Shaping a nanobody against a folate pathway pyrophosphokinase

The surface this nanobody covers combines a hydrophobic stretch of helix, a strand bearing acidic side chains, and loops that display tryptophan, proline and charged residues. It belongs to 2-amino-4-hydroxy-6-hydroxymethyldihydropteridine pyrophosphokinase from Bacteroidota, an enzyme of folate synthesis. Nothing here is measured: every structure and every effect on binding is a prediction.

The target sequence is: MKINQVYLGLGSNLGNRQENLNMARLQISQNVGSIIAQSAIYETAAWGLKEQNDFLNQVICVSTKLQPLEVLAAVLAVELAMGRKRDLKWGARLIDIDVLYYNNEIIQLPELVVPHPFIQERRFVLAPLAEIAGALLHPQLQLSNAQLLEVCADTSEVRKKQ

The starting nanobody is: QVQLQESGGGLVQAGGSLRLSCAASGITLSLFDMAWYRQTPGKQRERIAIINIGGDTDYVDSVKGRFTISRDDAKNTMYLQMNSLIPEDTAVYYCNLELRQSLGSRNFWGRGTQVTVSS

Co-folded model of the target and the binder:
Amino acid sequence: MKINQVYLGLGSNLGNRQENLNMARLQISQNVGSIIAQSAIYETAAWGLKEQNDFLNQVICVSTKLQPLEVLAAVLAVELAMGRKRDLKWGARLIDIDVLYYNNEIIQLPELVVPHPFIQERRFVLAPLAEIAGALLHPQLQLSNAQLLEVCADTSEVRKKQ
Amino acid sequence: QVQLQESGGGLVQAGGSLRLSCAASGITLSLFDMAWYRQTPGKQRERIAIINIGGDTDYVDSVKGRFTISRDDAKNTMYLQMNSLIPEDTAVYYCNLELRQSLGSRNFWGRGTQVTVSS
């Protein structure tokens, strides 16, 4: 039986952002697999929207038996369940959960592209990735997460909170 | 190869009904939030109805009570039931699939189907 290591990016900018991250991690541990590493929580400016709170972002590593599309389905179900609890409309979500890496695999499906195609372009995901998986090589770009963070063109301020 | 095929459009008298379908191939609909958009010439495409992966729906005010979006994930198909049509509903209707992610959403679009409502 094969155990897989999956890196997930968590983000929240609605409601109690810290509690949303806490609840998402709980739901992931129950529905996806054991959390074997987690970064500090980082704060960034709201992406393009006024009147929104700044984002809190975190990256976790999960040990799971799920296949890639099963991981995707499970994290989407967590996002849905959390949104329904707060009765949100028009596609608003309390939490976003992105699949960043699945082992060292390259996956190119209409439903799922892994590694996530924009990892190298976003400081808010690279900072926490570099914290817990700095030496991990991006299988396409052949650079580590620490190297990707160093050369990232995104100048957005990202502050470590926890 | 991902393809979205809309059907069910056409010419209808005011007060009539149409049911649009969006059949998908090369992709699994059950993982996507889905929407119907419409576009009249010279205007931007507008989202008029959404349905999420759990079946919850929302609509713009101009179609509430007249249009119903639904999904049949077993048939890999989305629908728009349009009742009490008025000439202002004349437009090209597009189905849309979205996988929303904080790093960037993935979107897929149909080619569109014309709906014409005569007075």

Numbering runs sequentially along each chain, without an antibody scheme. At the outset, the binder's CDR1 lies by target P110 and E111, CDR2 meets target R84 and W90, and CDR3 runs past target R93 toward D96, D98 and F124. Each mutant is built on the current lead and compared with it.

We begin with I27L in CDR1, where the isoleucine rests against target P110 and E111. The I27L form is predicted to perform better than the starting design, and becomes the current lead. The leucine keeps only P110, while binder N52 picks up target W90 and binder L99 picks up E111. CDR3 also loses hydrogen bonds to target H116 and D98, so the contacts offer no simple explanation. Leucine may just seat the loop more comfortably.

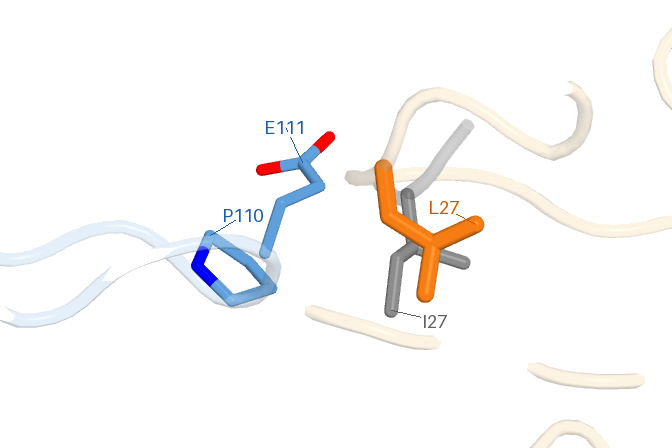
I27L beside target P110 and E111, with the old side chain in gray, the new one in orange and target residues in blue. These views use one predicted model apiece and draw its polar contacts as dashes; a bond that most other predictions lack is treated as absent in the text.

Next door, G26S replaces a glycine that only grazes target P110. If we introduce it, we expect looser binding, so the glycine stays. Serine merely brushes P110 and E111, and although binder L27 now reaches E111, binder T28 loses a hydrogen bond to that glutamate. A side chain here probably nudges CDR1 out of position.

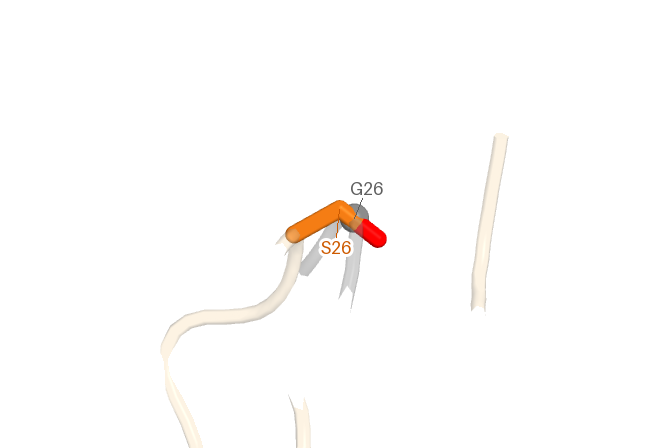
G26S, with no target residue near enough to be drawn.

F108I alters the end of CDR3, where the phenylalanine leans on target P110. In this mutant, predicted recognition of the target is far poorer. Isoleucine makes no lasting contact, and binder N52 shifts from target W90 to L80. Aromatic rings stack well against proline, and the shorter, branched side chain seems unable to stand in.

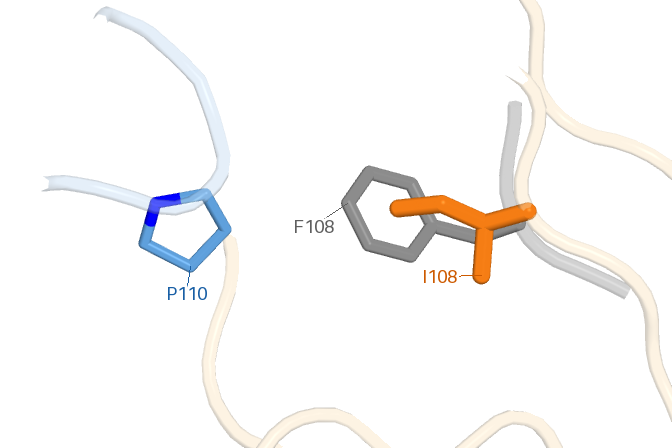
F108I and target P110.

F32L swaps a CDR1 phenylalanine that lies against target E111. We estimate that it greatly diminishes binding, and it is dropped. The mutant cannot be placed on the target with confidence, so there are no new contacts to read. The ring may both cover the glutamate's aliphatic stem and brace the binder's loops.

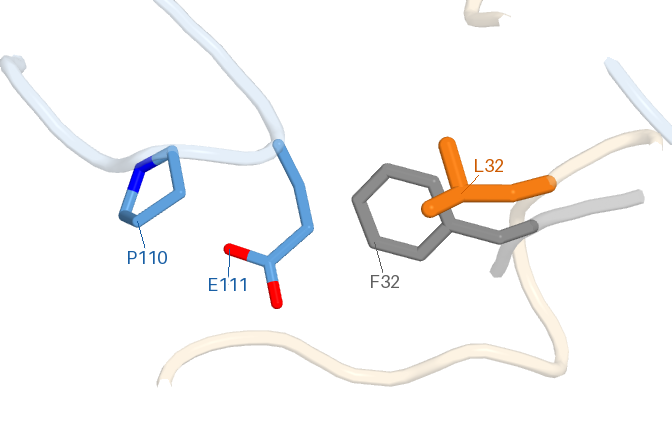
F32L with target P110 and E111.

L27N puts an amide in place of the leucine touching target P110. The prediction is a much worse binder, again without a trustworthy docked structure. Since isoleucine and leucine both support a complex, this position probably needs a hydrophobic side chain, perhaps as much to organize CDR1 as to touch the target.

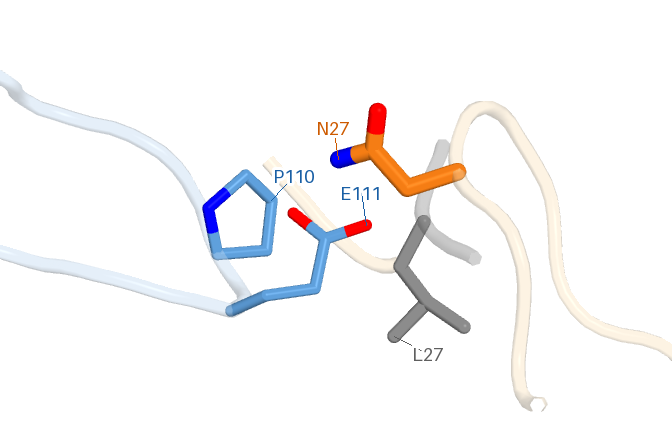
L27N near target P110 and E111.

M34A/D58M/G104D changes all three CDRs. In the current lead, M34 has no steady contact, D58 skims target R86, and G104 skims target F118. This form is predicted to outperform the lead, and all three swaps are carried forward. A34 stays clear of the target, M58 settles against W90, and D104 meets F118. Binder Q101 and R106 also gain contact with target D98 and P110, respectively. Methionine is a good partner for an indole ring, but no single swap can be given the credit.

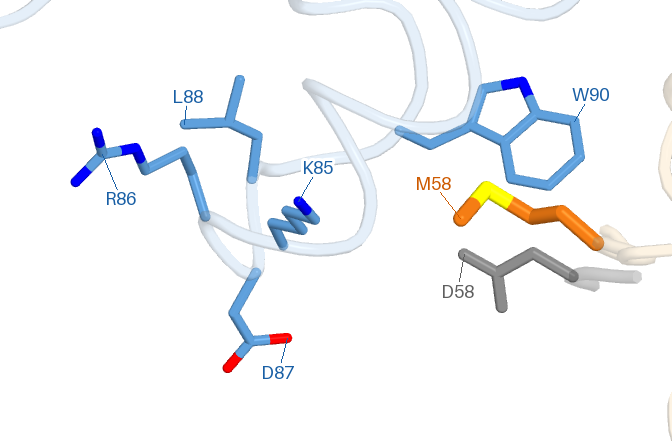
D58M beside target K85, R86, D87, L88 and W90.

In L31S/I50V/L103D, the outgoing L31 touches target A73 and E111, I50 touches W90, and L103 nestles among D98, H116, F124 and V125. With these swaps we expect far looser binding, and none is kept. No reliable arrangement of the complex emerges. Each swap removes hydrophobic surface, and aspartate at 103 would put a negative charge near target D98, though we cannot apportion the damage.

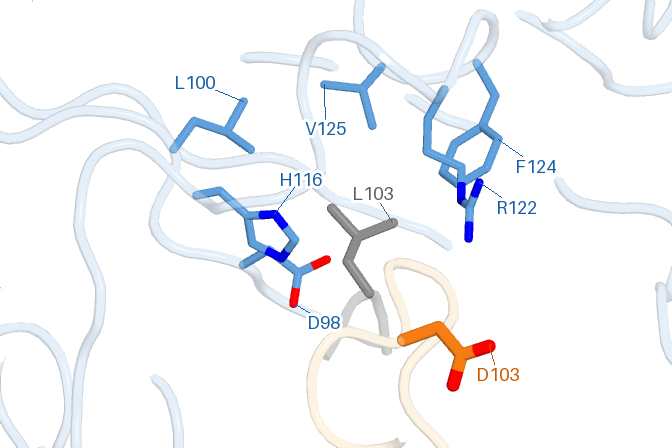
L103D among target D98, L100, H116, R122, F124 and V125.

S102R replaces a CDR3 serine that touches target D96 and hydrogen-bonds to D98 through both backbone and side chain. Predicted recognition is better, and this mutant becomes the current lead. Arginine gives up the D98 bonds but extends along target F55, D96 and F124 and hydrogen-bonds to N57, while binder R106 gains contact with E111. A long, cationic side chain plausibly suits this aromatic and acidic recess, although no salt bridge appears.

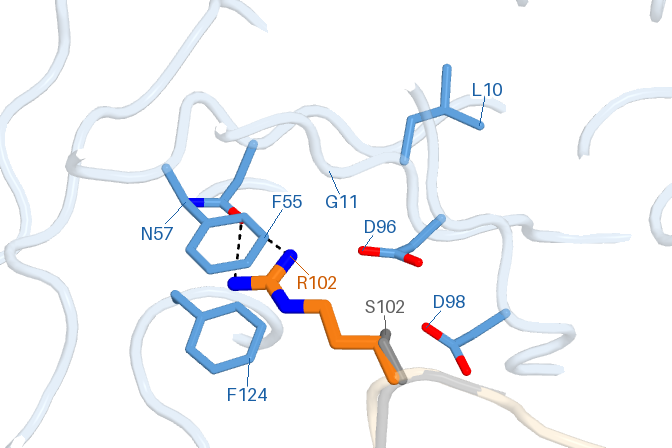
S102R with target F55, N57, D96, D98 and F124.

N52K changes a CDR2 asparagine resting on target W90. Our estimate is that it diminishes binding, so the asparagine remains. Lysine still touches W90, and binder D104 even gains a hydrogen bond to target H116, so the contacts do not explain the loss. Positive charge may be unwelcome in a region bordered by target R84.

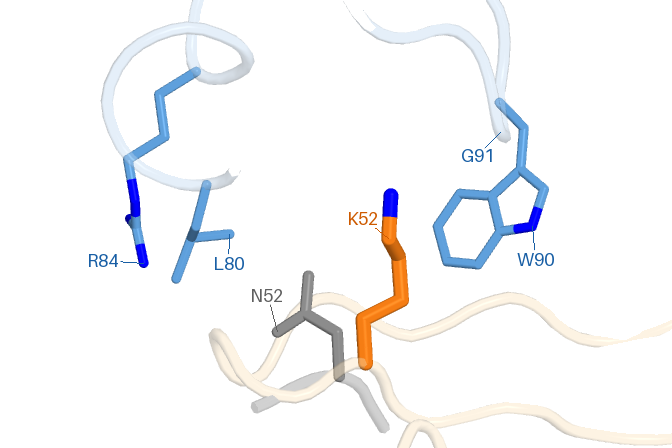
N52K with target L80, R84, W90 and G91.

L99W enlarges a CDR3 leucine that contacts target L76 and E111. The calculation gives a much worse binder. Tryptophan hydrogen-bonds to the E111 backbone but abandons L76, and binder R106 loses E111 as binder L27 regains P110. The indole is probably too bulky for the leucine's place against the helix, and a new hydrogen bond does not make up for that.

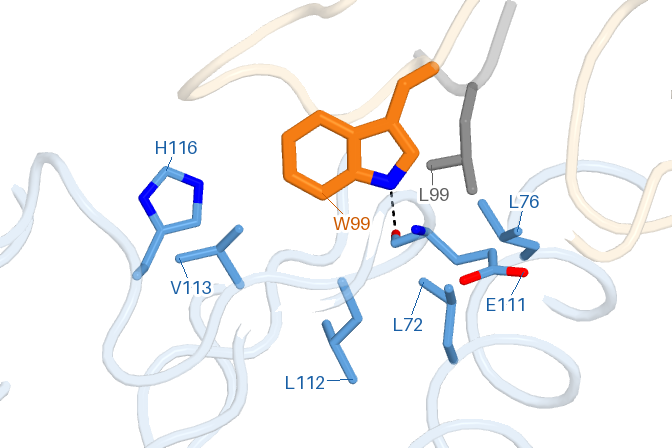
L99W among target L72, L76, E111, L112, V113 and H116.

R102V shortens the arginine that reaches target F55, N57, D96 and F124. Against the target, this form is predicted to perform far worse than the current lead. Valine touches D96 and restores the backbone bond to D98, much as serine did, but misses the aromatic rings and N57. Both short residues fall behind arginine, which suggests that reach matters here, perhaps along with charge.

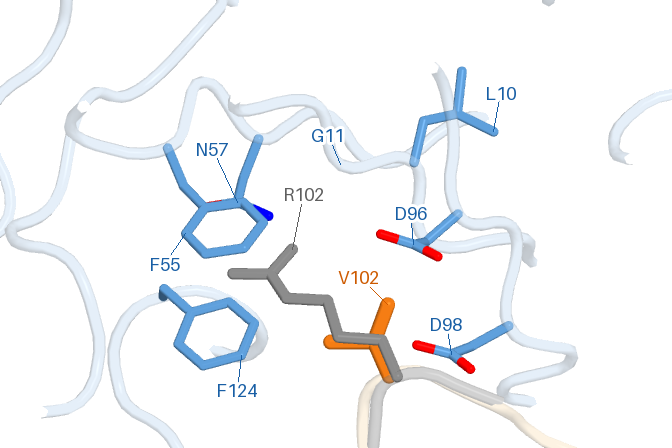
R102V with target F55, N57, D96, D98 and F124.

R106W replaces a CDR3 arginine lying along target E111 and V113. If we introduce it, we expect much looser binding. Tryptophan keeps E111 and hydrogen-bonds to the P110 backbone, but V113 is lost, as is the distant bond from binder G54 to target R84. A flexible cation likely suits this acidic edge better than a rigid ring, which may shift the whole binder.

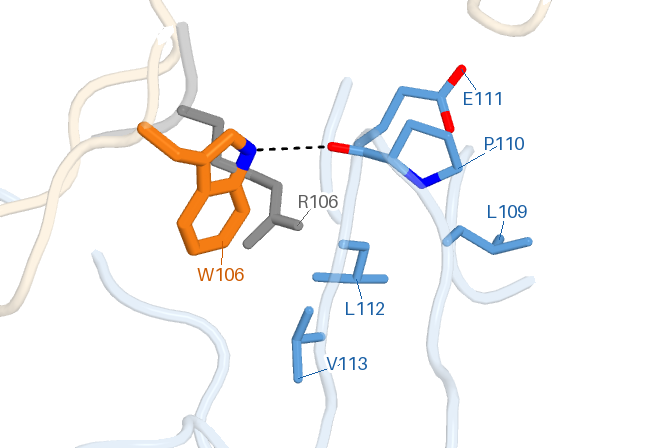
R106W beside target P110, E111, L112 and V113.

G54R adds a side chain to the CDR2 glycine whose backbone hydrogen-bonds to target R84. Predicted recognition is poorer, and glycine is retained. The arginine touches target L80 and bonds to its backbone, but it also crowds against the like charge of R84, and binder L31 loses target L76. Repulsion probably outweighs the added contact.

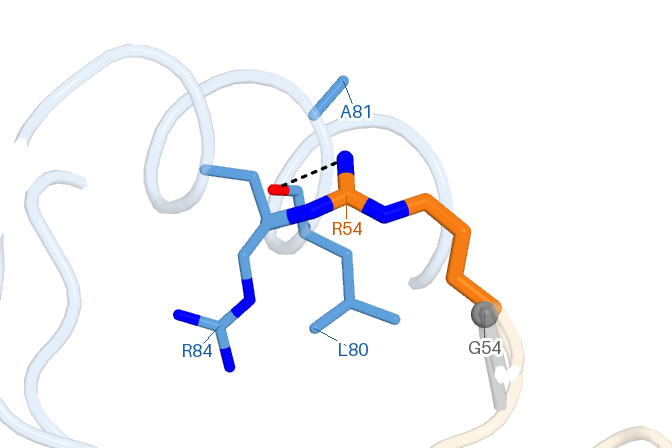
G54R with target L80, A81 and R84.

In T57S/R100T/F108I, the outgoing T57 grazes target W90, F108 rests on P110, and R100 hydrogen-bonds to G91 and R93 while lying close to the latter's positive charge. We estimate that the combination diminishes binding, and it is set aside. S57 and I108 make no steady contact, and T100 keeps only its backbone bond to R93. Binder L27 regains P110, but binder G54 and D56 both let go of target R84. F108I is damaging by itself, so we cannot tell whether removing the like-charge pair helps or hurts.

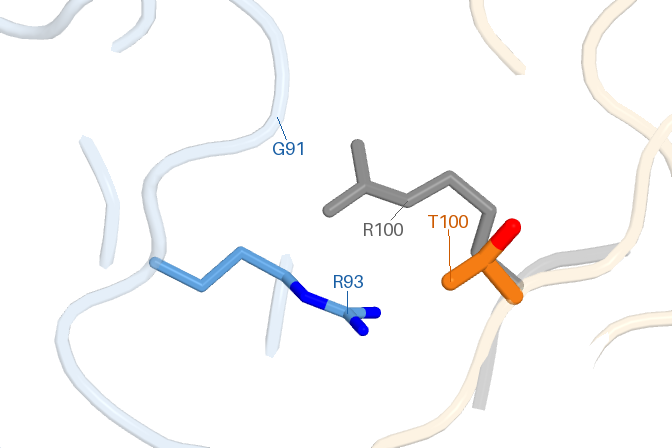
R100T beside target G91 and R93.

L103V trims the leucine that sits among target D98, H116, F124 and V125 and bonds to D98 through its backbone. The prediction is essentially no change in binding, and the lead keeps its leucine. Valine holds on to H116 and finds F118 while giving up the other contacts. This patch apparently accommodates aliphatic side chains in more than one way.

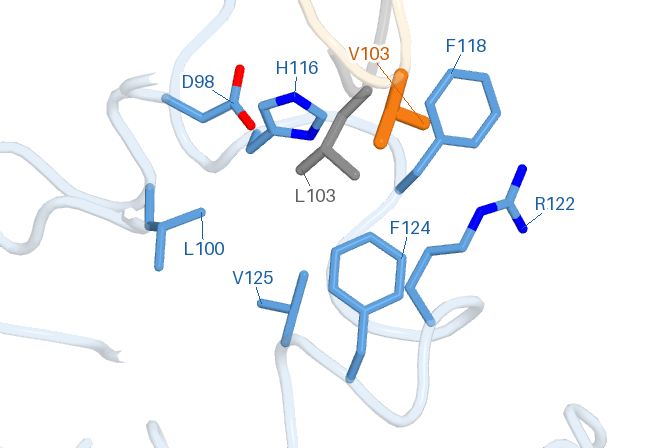
L103V among target D98, H116, F118, F124 and V125.

The best design overall is I27L/M34A/D58M/S102R/G104D, with a confidently modelled interface and far better predicted binding than the start.

Its sequence is: QVQLQESGGGLVQAGGSLRLSCAASGLTLSLFDAAWYRQTPGKQRERIAIINIGGDTMYVDSVKGRFTISRDDAKNTMYLQMNSLIPEDTAVYYCNLELRQRLDSRNFWGRGTQVTVSS

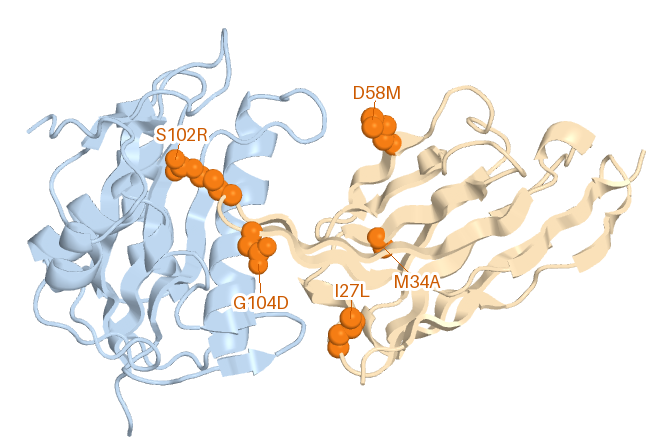
The final complex, with the target in pale blue, the binder in pale orange and side chains that differ from the start as orange spheres.

For this target, the predictions favor a binder that surrounds target P110 and E111 with phenylalanines at 32 and 108 and arginine at 106, supported by glycine at 26 and leucine at 27. They favor a long arginine at 102 reaching toward target F55, N57 and F124, leucine at 99 against the helix at L76, and leucine or valine at 103. In CDR2, the preferred arrangement covers target W90 with I50, N52 and M58 and holds R84 with G54 and D56, though I50, D56 and M58 are never tested alone. The things to avoid are positive charge at 52 or 54, tryptophan at 99 or 106, a short side chain at 102, a polar one at 27, and the loss of either phenylalanine ring.